User: How does a binder cover a surface where greasy and aromatic side chains lie among acidic groups and exposed loop backbone? The target is an SMI1/KNR4 family protein from Bacillales, and the design is a helical minibinder of 94 residues.

Target: MDSNYNCFIKICFISGDFQCDVSSDTQLFSFKSGIGFIAIPHFFSTLSSLYKGEIHEEKLYCHGNEDYYIFSSDGSNLNIEHIAHYPEDNFTYQFKLTEYIKAICIGFQNYLQQLEQKEILPLKMQEQAHPLENEVLAAFHDFSLLLNR

Starting binder: SRRERLRRKIEDLIDDILDLADKVRKTGDHREVMRYLARAYKDIFKAAKNVRRAKDIMPPEEVEELHKRLLVAAKQIANLAFERLTPSEIREVQ

Predicted complex (target, then binder):
């Protein structure tokens, strides 16, 4: 599976901070949230529902500050508004929805494989609220199957 | 002190989150479940913001303690949302 976009995943295990960067030749959008075990499943669920046409718009929070994102789609294009605070600003990004999802599937899978190679995964003890707890990994699994439909 | 006031604010938010979790467990009324979970997520977001601010005025070990307590409380809310709500409703309360 290939994508026209690149995806980089960063997770801080101590803080639970999640960052998902997707880049094209002209844009870089960074999705950031400070509560990964909530934000990661919500992020995957939102993209899945946009792809299936179950919703056309959803708000996603940067847990830890007042910023938020508005993801919207007509089924082909994904539009992202980043509503920034301090200073107040609004940034917009546009991707092809399918390519955005492909990039994340590839990027997140590669990230997990790197953690397995470092013997960080599987987690030796399931810490409550870990950003890569079993429920989060299950959410990714379901997300990764999205494009097989 | 400024440190003590911020710590108390965070602790009060965590206590409210836990009280809301209790209320969700005790009610069979779906409208109340939705209302309590929405309030709980709002408190989680506010507490997370204040924990981030605490990094400027508290020792790192104190911030880490408060952050861990917040995550434990937030996990109870997330578990209840998963148990009681559809995926669409979970997105709605967040």
């Amino acid at each position: 599976m290939d994508s026209n976009y690149n995806c980089f995943i960063k997770i801080c295990f101590i803080s639970g901070d999640f960052q998902c960067d997707v880049s094209s030749d002209t844009q870089l959008f960074s999705f950031k949230s400070g509560i990964g075990f909530i934000a990661i499943p919500h992020f995957f669920s939102t993209l899945s529902s946009l792809y299936k046409g179950e919703i056309h718009e959803e708000k996603l929070y940067c847990h830890g500050n007042e910023d938020y994102y508005i993801f919207s789609s007509d089924g082909s294009n994904l539009n992202i508004e980043h509503i920034a605070h301090y200073p107040e600003d609004n940034f917009t990004y546009q991707f092809k929805l399918t390519e955005y999802i492909k990039a994340i599937c590839i990027g997140f899978q590669n990230y997990l494989q790197q953690l397995e190679q470092k013997e960080i995964l599987p987690l030796k003890m399931q810490e409550q609220a870990h950003p890569l707890e079993n429920e989060v990994l299950a959410a990714f699994h379901d997300f990764s199957l999205l494009l097989n439909r | 002190s400024r440190r003590e006031r911020l710590r108390r604010k965070i602790e009060d938010l965590i206590d409210d989150i836990l009280d809301l979790a209790d209320k969700v467990r005790k009610t069979g009324d779906h409208r109340e479940v939705m209302r309590y979970l929405a309030r709980a997520y709002k408190d989680i977001f506010k507490a997370a913001k204040n924990v981030r601010r605490a990094k400027d005025i508290m020792p790192p070990e104190e911030v880490e303690e408060l952050h861990k307590r917040l995550l434990v409380a937030a996990k109870q809310i997330a578990n209840l949302a998963f148990e009681r709500l559809t995926p669409s409703e979970i997105r709605e309360v967040q």

Expert: It has to bury nonpolar surface while giving new partners to the polar groups that lose water. All structures and binding effects described here are predicted, not measured.

User: What does Q94R do to the binder?

Expert: It comes out far behind the start in the prediction. Q94, in the binder's terminal loop, lies against target H42 and hydrogen-bonds to it. Longer, charged arginine may suit that histidine poorly, but the variant has no reliable placement to confirm this.

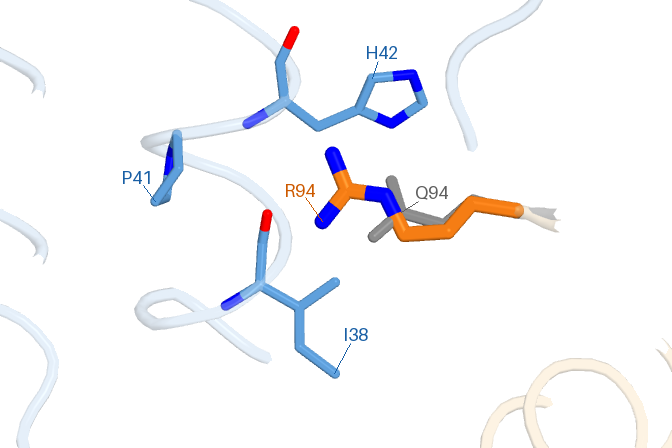
Q94R is overlaid on the earlier pose near target I38, P41 and H42, with the old side chain gray, the new one orange and target residues blue. The close-ups each come from a single predicted structure, whose polar contacts are dashed; the text counts only contacts that most of the models share.

User: And K75I/R91W?

Expert: The predicted effect is strongly negative. K75 on binder helix 3 forms salt bridges with target E133 and E135, while R91 on helix 4 hydrogen-bonds to target S45 and S49. The new contacts are uncertain. Both hydrophobic replacements plausibly sacrifice polar bonds, and neither can be blamed alone.

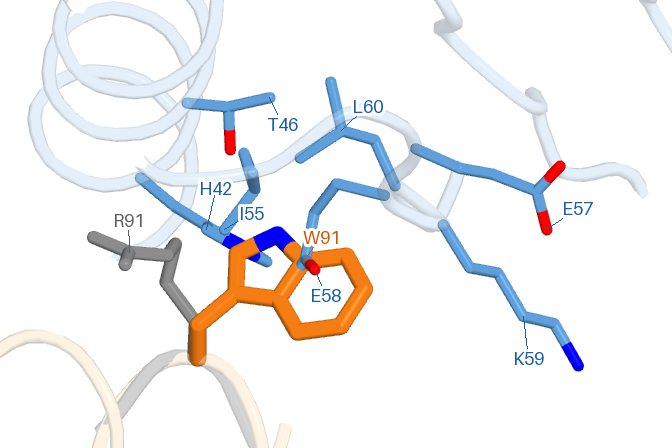
R91W is overlaid on the earlier pose near target H42, T46, I55 and E58.

User: What about K75Y/R91N?

Expert: This variant also greatly underperforms the start in silico. Tyrosine and asparagine can hydrogen-bond, but neither is charged, and asparagine may be too short to reach the target serines. That remains an inference, since the binding mode is unresolved.

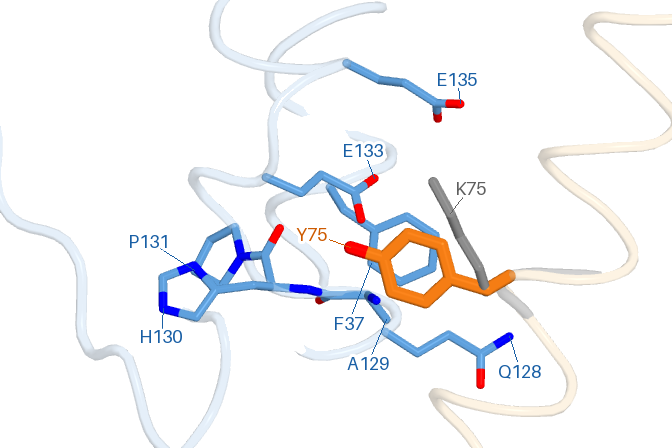
K75Y is overlaid on the earlier pose near target F37, A129, E133 and E135.

User: How does R52L fare?

Expert: It is predicted to impair binding, so the start remains the running best. R52 on binder helix 2 rests against target G64 and hydrogen-bonds to its backbone. Leucine's position is uncertain, but its side chain cannot donate that bond, which may explain the loss.

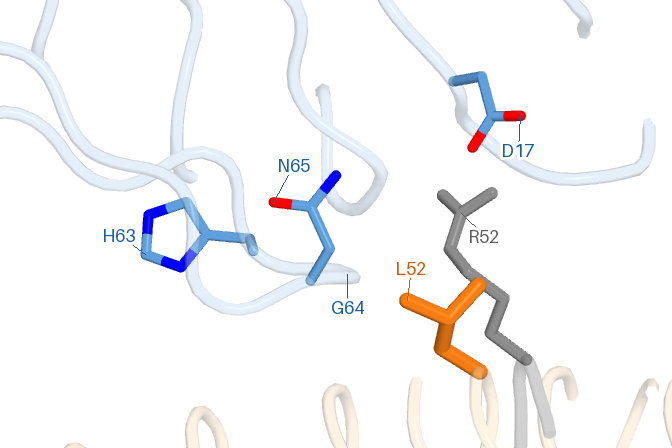
R52L is shown with target D17, H63, G64 and N65.

User: What happens with R31E/F45M?

Expert: The pair comes out ahead in the prediction and becomes the running best. Both sit on binder helix 2. Position 31 has no persistent target contact before or after. F45 touches target Y61 and H63, whereas M45 keeps only Y61. Elsewhere, binder L71 gains target A129 and binder F82 gains target P41 and E135, while binder K75 loses A129 and its salt bridge to E135. Flexible methionine may let the helices settle differently, though the charge reversal at 31 could also contribute.

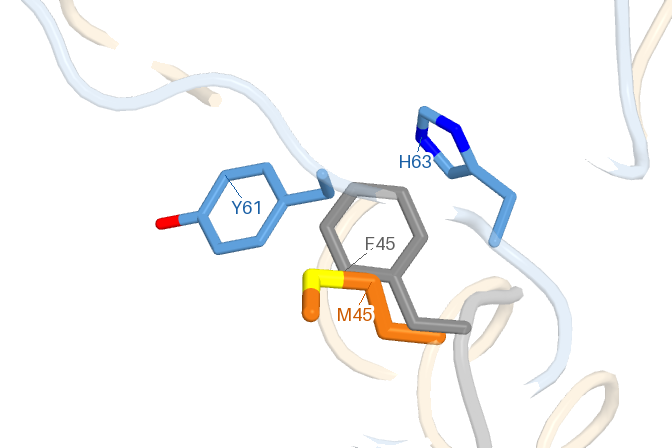
F45M is shown with target Y61 and H63.

User: From there, what does F82D/Q94F do?

Expert: It falls far behind the running best in the prediction, with no dependable docking geometry. Aspartate on binder helix 3 would replace a ring lying against target P41 and E135 with a charge that could repel E135. Phenylalanine at 94 cannot keep the side-chain hydrogen bond to target H42. Either could be costly.

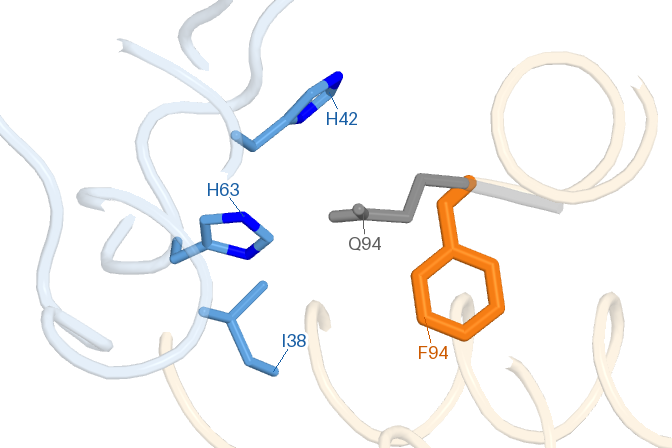
Q94F is shown with target I38, H42 and H63.

User: And L71F?

Expert: Binding is predicted to be severely impaired. In the running best, L71 on binder helix 3 nestles against target I35 and A129. Phenylalanine is also hydrophobic, so its larger, rigid ring may be the problem, although its contacts cannot be assigned.

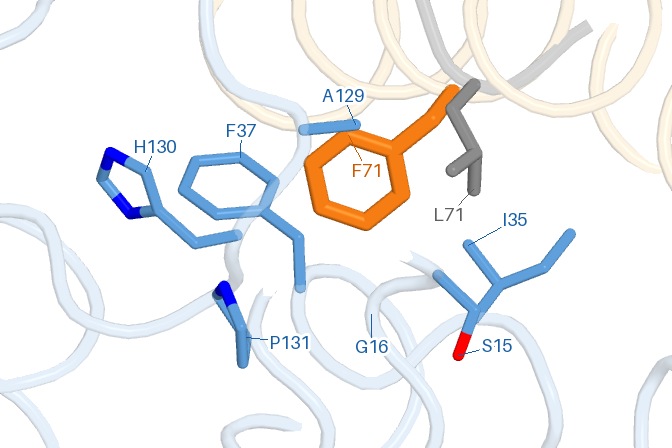
L71F is shown with target I35, F37 and A129.

User: What is the effect of K75G?

Expert: It is strongly negative in the prediction. Binder K75 lies along target F37 and pairs with target E133. Glycine removes both the hydrocarbon stem and the charge, and may weaken the helix too. No trustworthy bound arrangement emerges.

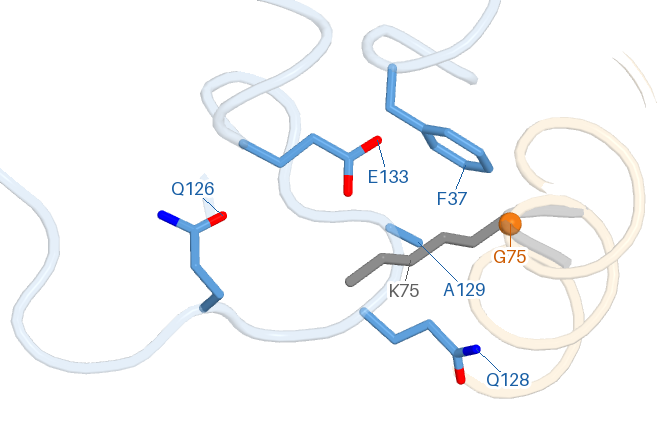
K75G is shown with target F37, A129 and E133.

User: How about R52K/L71E?

Expert: It underperforms by a wide margin in silico, leaving the new contacts unclear. Lysine keeps the binder's charge near target G64 but shortens its reach. Glutamate would put an acid against nonpolar target I35 and A129. Burying that charge is a plausible penalty, but the pair does not isolate it.

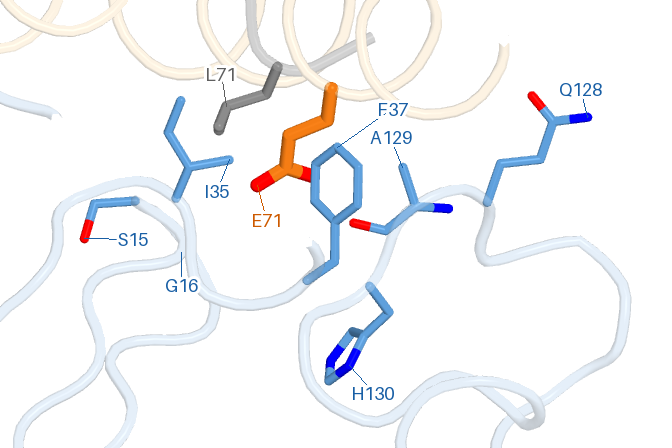
L71E is shown with target I35, F37 and A129.

User: What does H67Y do?

Expert: The prediction puts it far behind. H67 on binder helix 3 touches target S15 and hydrogen-bonds to its backbone. Tyrosine cannot be placed reliably, but its bulkier ring may hold the hydroxyl too far out to bond with this loop.

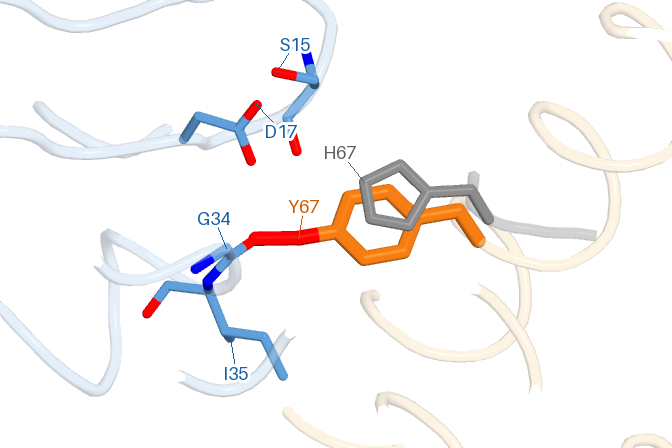
H67Y is shown with target S15, D17, G34 and I35.

User: And K68L/K75Q?

Expert: The predicted effect is large and negative. K68 on binder helix 3 only grazes target I14, whereas K75 has a salt bridge to target E133 that neutral glutamine cannot form. Losing that charge fits the other K75 variants, but the geometry is uncertain and K68L may share the blame.

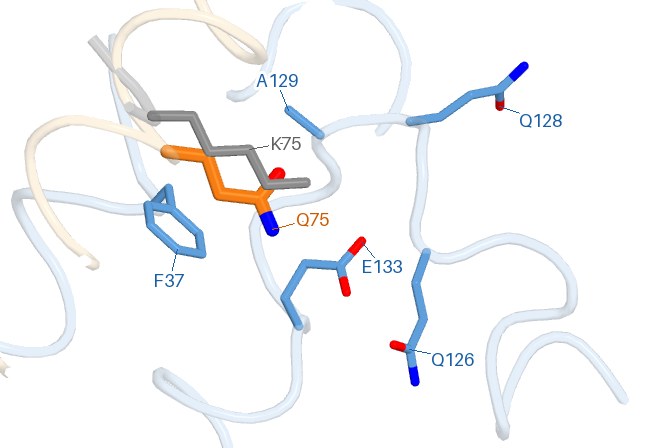
K75Q is shown with target F37, Q128 and E133.

User: What happens with A48R?

Expert: It is predicted to impair binding greatly. A48 on binder helix 2 sits against target H63. Where a methyl group already reaches the target, arginine probably lacks room, though no firm model of the complex shows the clash.

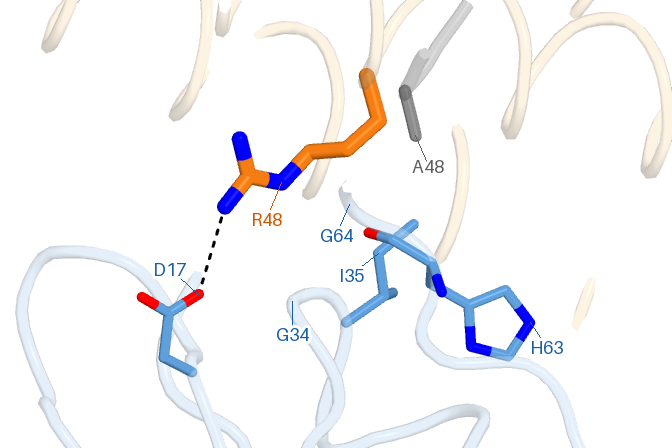
A48R is shown with target I35, H63 and G64.

User: How does M45Y/Q94R compare?

Expert: It heavily underperforms the running best in silico and has no settled placement. The mutations alter binder M45, which meets target Y61, and binder Q94, which bonds to target H42 and has a backbone hydrogen bond with Y61. Q94R alone is already very unfavorable in the starting design, so this says little about tyrosine at 45.

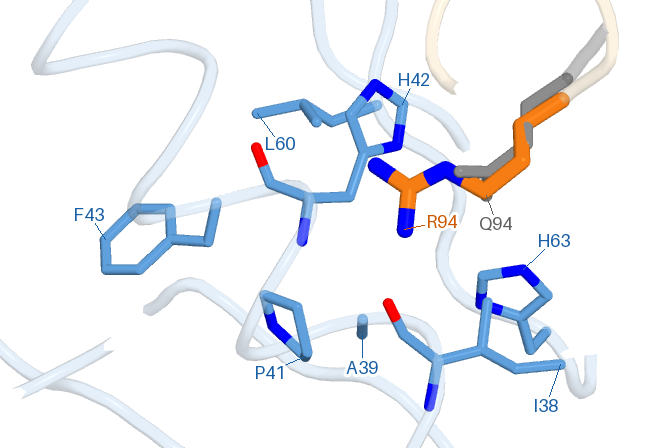
Q94R is overlaid on the earlier pose near target I38, H42 and H63.

User: What about Q94K?

Expert: This too comes out far behind in the prediction. Lysine's contacts are unresolved, but its charged tip can only donate hydrogen bonds, while glutamine's amide can also accept them. A preference for a neutral amide beside target H42 would fit every replacement tried here.

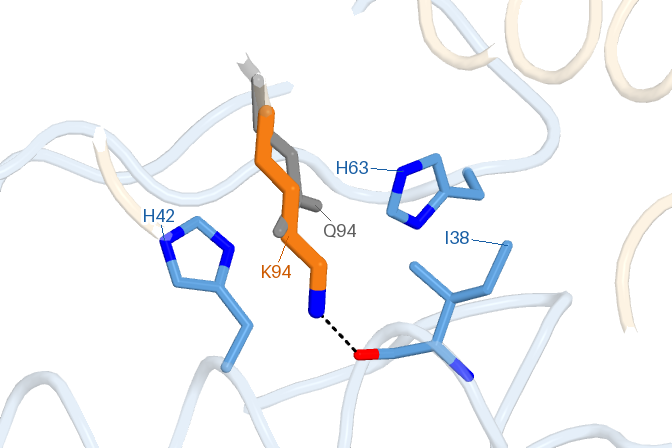
Q94K is shown with target I38, H42 and H63.

User: And K49A?

Expert: It outperforms the running best in silico and is carried forward with R31E/F45M. K49 on binder helix 2 forms a salt bridge with target E66, whereas alanine only brushes target G64 and E66. Binder K75 regains target A129 and the E135 salt bridge, while binder L71 loses A129 and binder F82 loses target P41 and E135. The local contacts do not explain the gain, though a shift in seating might.

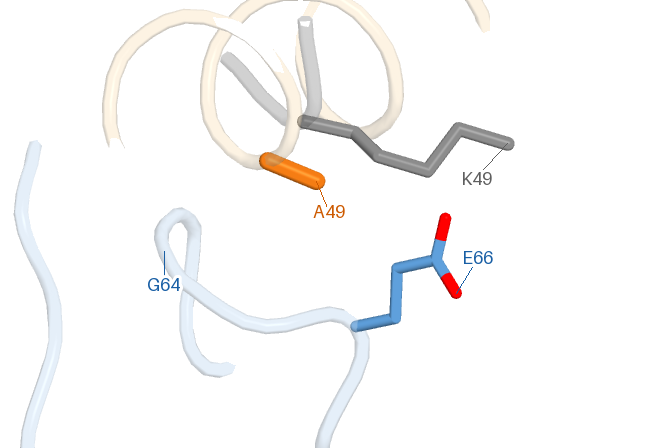
K49A is shown with target G64 and E66.

User: What does H67K do?

Expert: It is predicted to improve binding and joins the running best. Binder K67 keeps histidine's hydrogen bond to the target S15 backbone, adds another to the target G34 backbone, and forms a salt bridge with target D17. Binder E64 also comes against target I14. A slender, flexible cation seems to suit this cluster of oxygens better than either histidine or tyrosine.

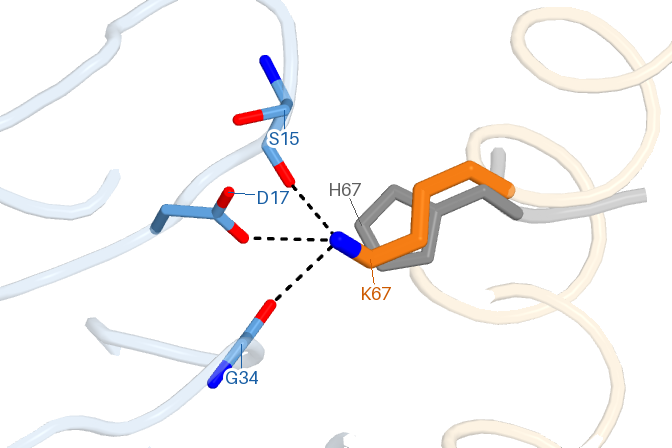
H67K is shown with target S15, D17 and G34.

User: Which design is best overall?

Expert: The binder carrying R31E/F45M/K49A/H67K comes out far ahead of the start in the prediction, with a confidently modelled interface.

Its sequence is: SRRERLRRKIEDLIDDILDLADKVRKTGDHEEVMRYLARAYKDIMKAAANVRRAKDIMPPEEVEELKKRLLVAAKQIANLAFERLTPSEIREVQ

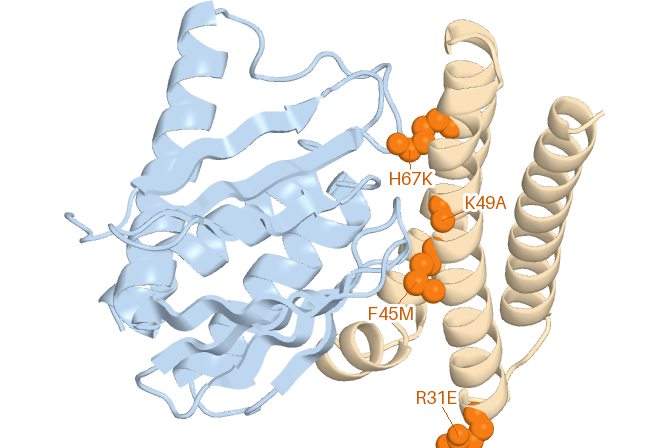
The final complex shows the target in pale blue and the binder in pale orange, with the R31E/F45M/K49A/H67K side chains as orange spheres.

User: So what does this target want from a binder?

Expert: The predictions favor a closely fitted nonpolar center, with binder L71 against target I35 and F37, small A48 against target H63, and M45 against target Y61, although methionine's benefit is seen only together with R31E. Binder Y41 covers target I38 but is never varied.

Around that center, they favor lysine at binder 67 for target D17 and the nearby backbone, lysine at 75 for target E133 and E135, arginine at 52 beside target G64, and glutamine at 94 beside target H42. Binder R91 bonds to target S45 and S49, though it is only mutated alongside K75.

They disfavor extra bulk at binder 48 or 71, tyrosine at 67, a cation at 94 and losing the charge at 75. Not every salt bridge needs keeping: alanine is favored over lysine at 49, and in the final model binder R53 pairs with target E66.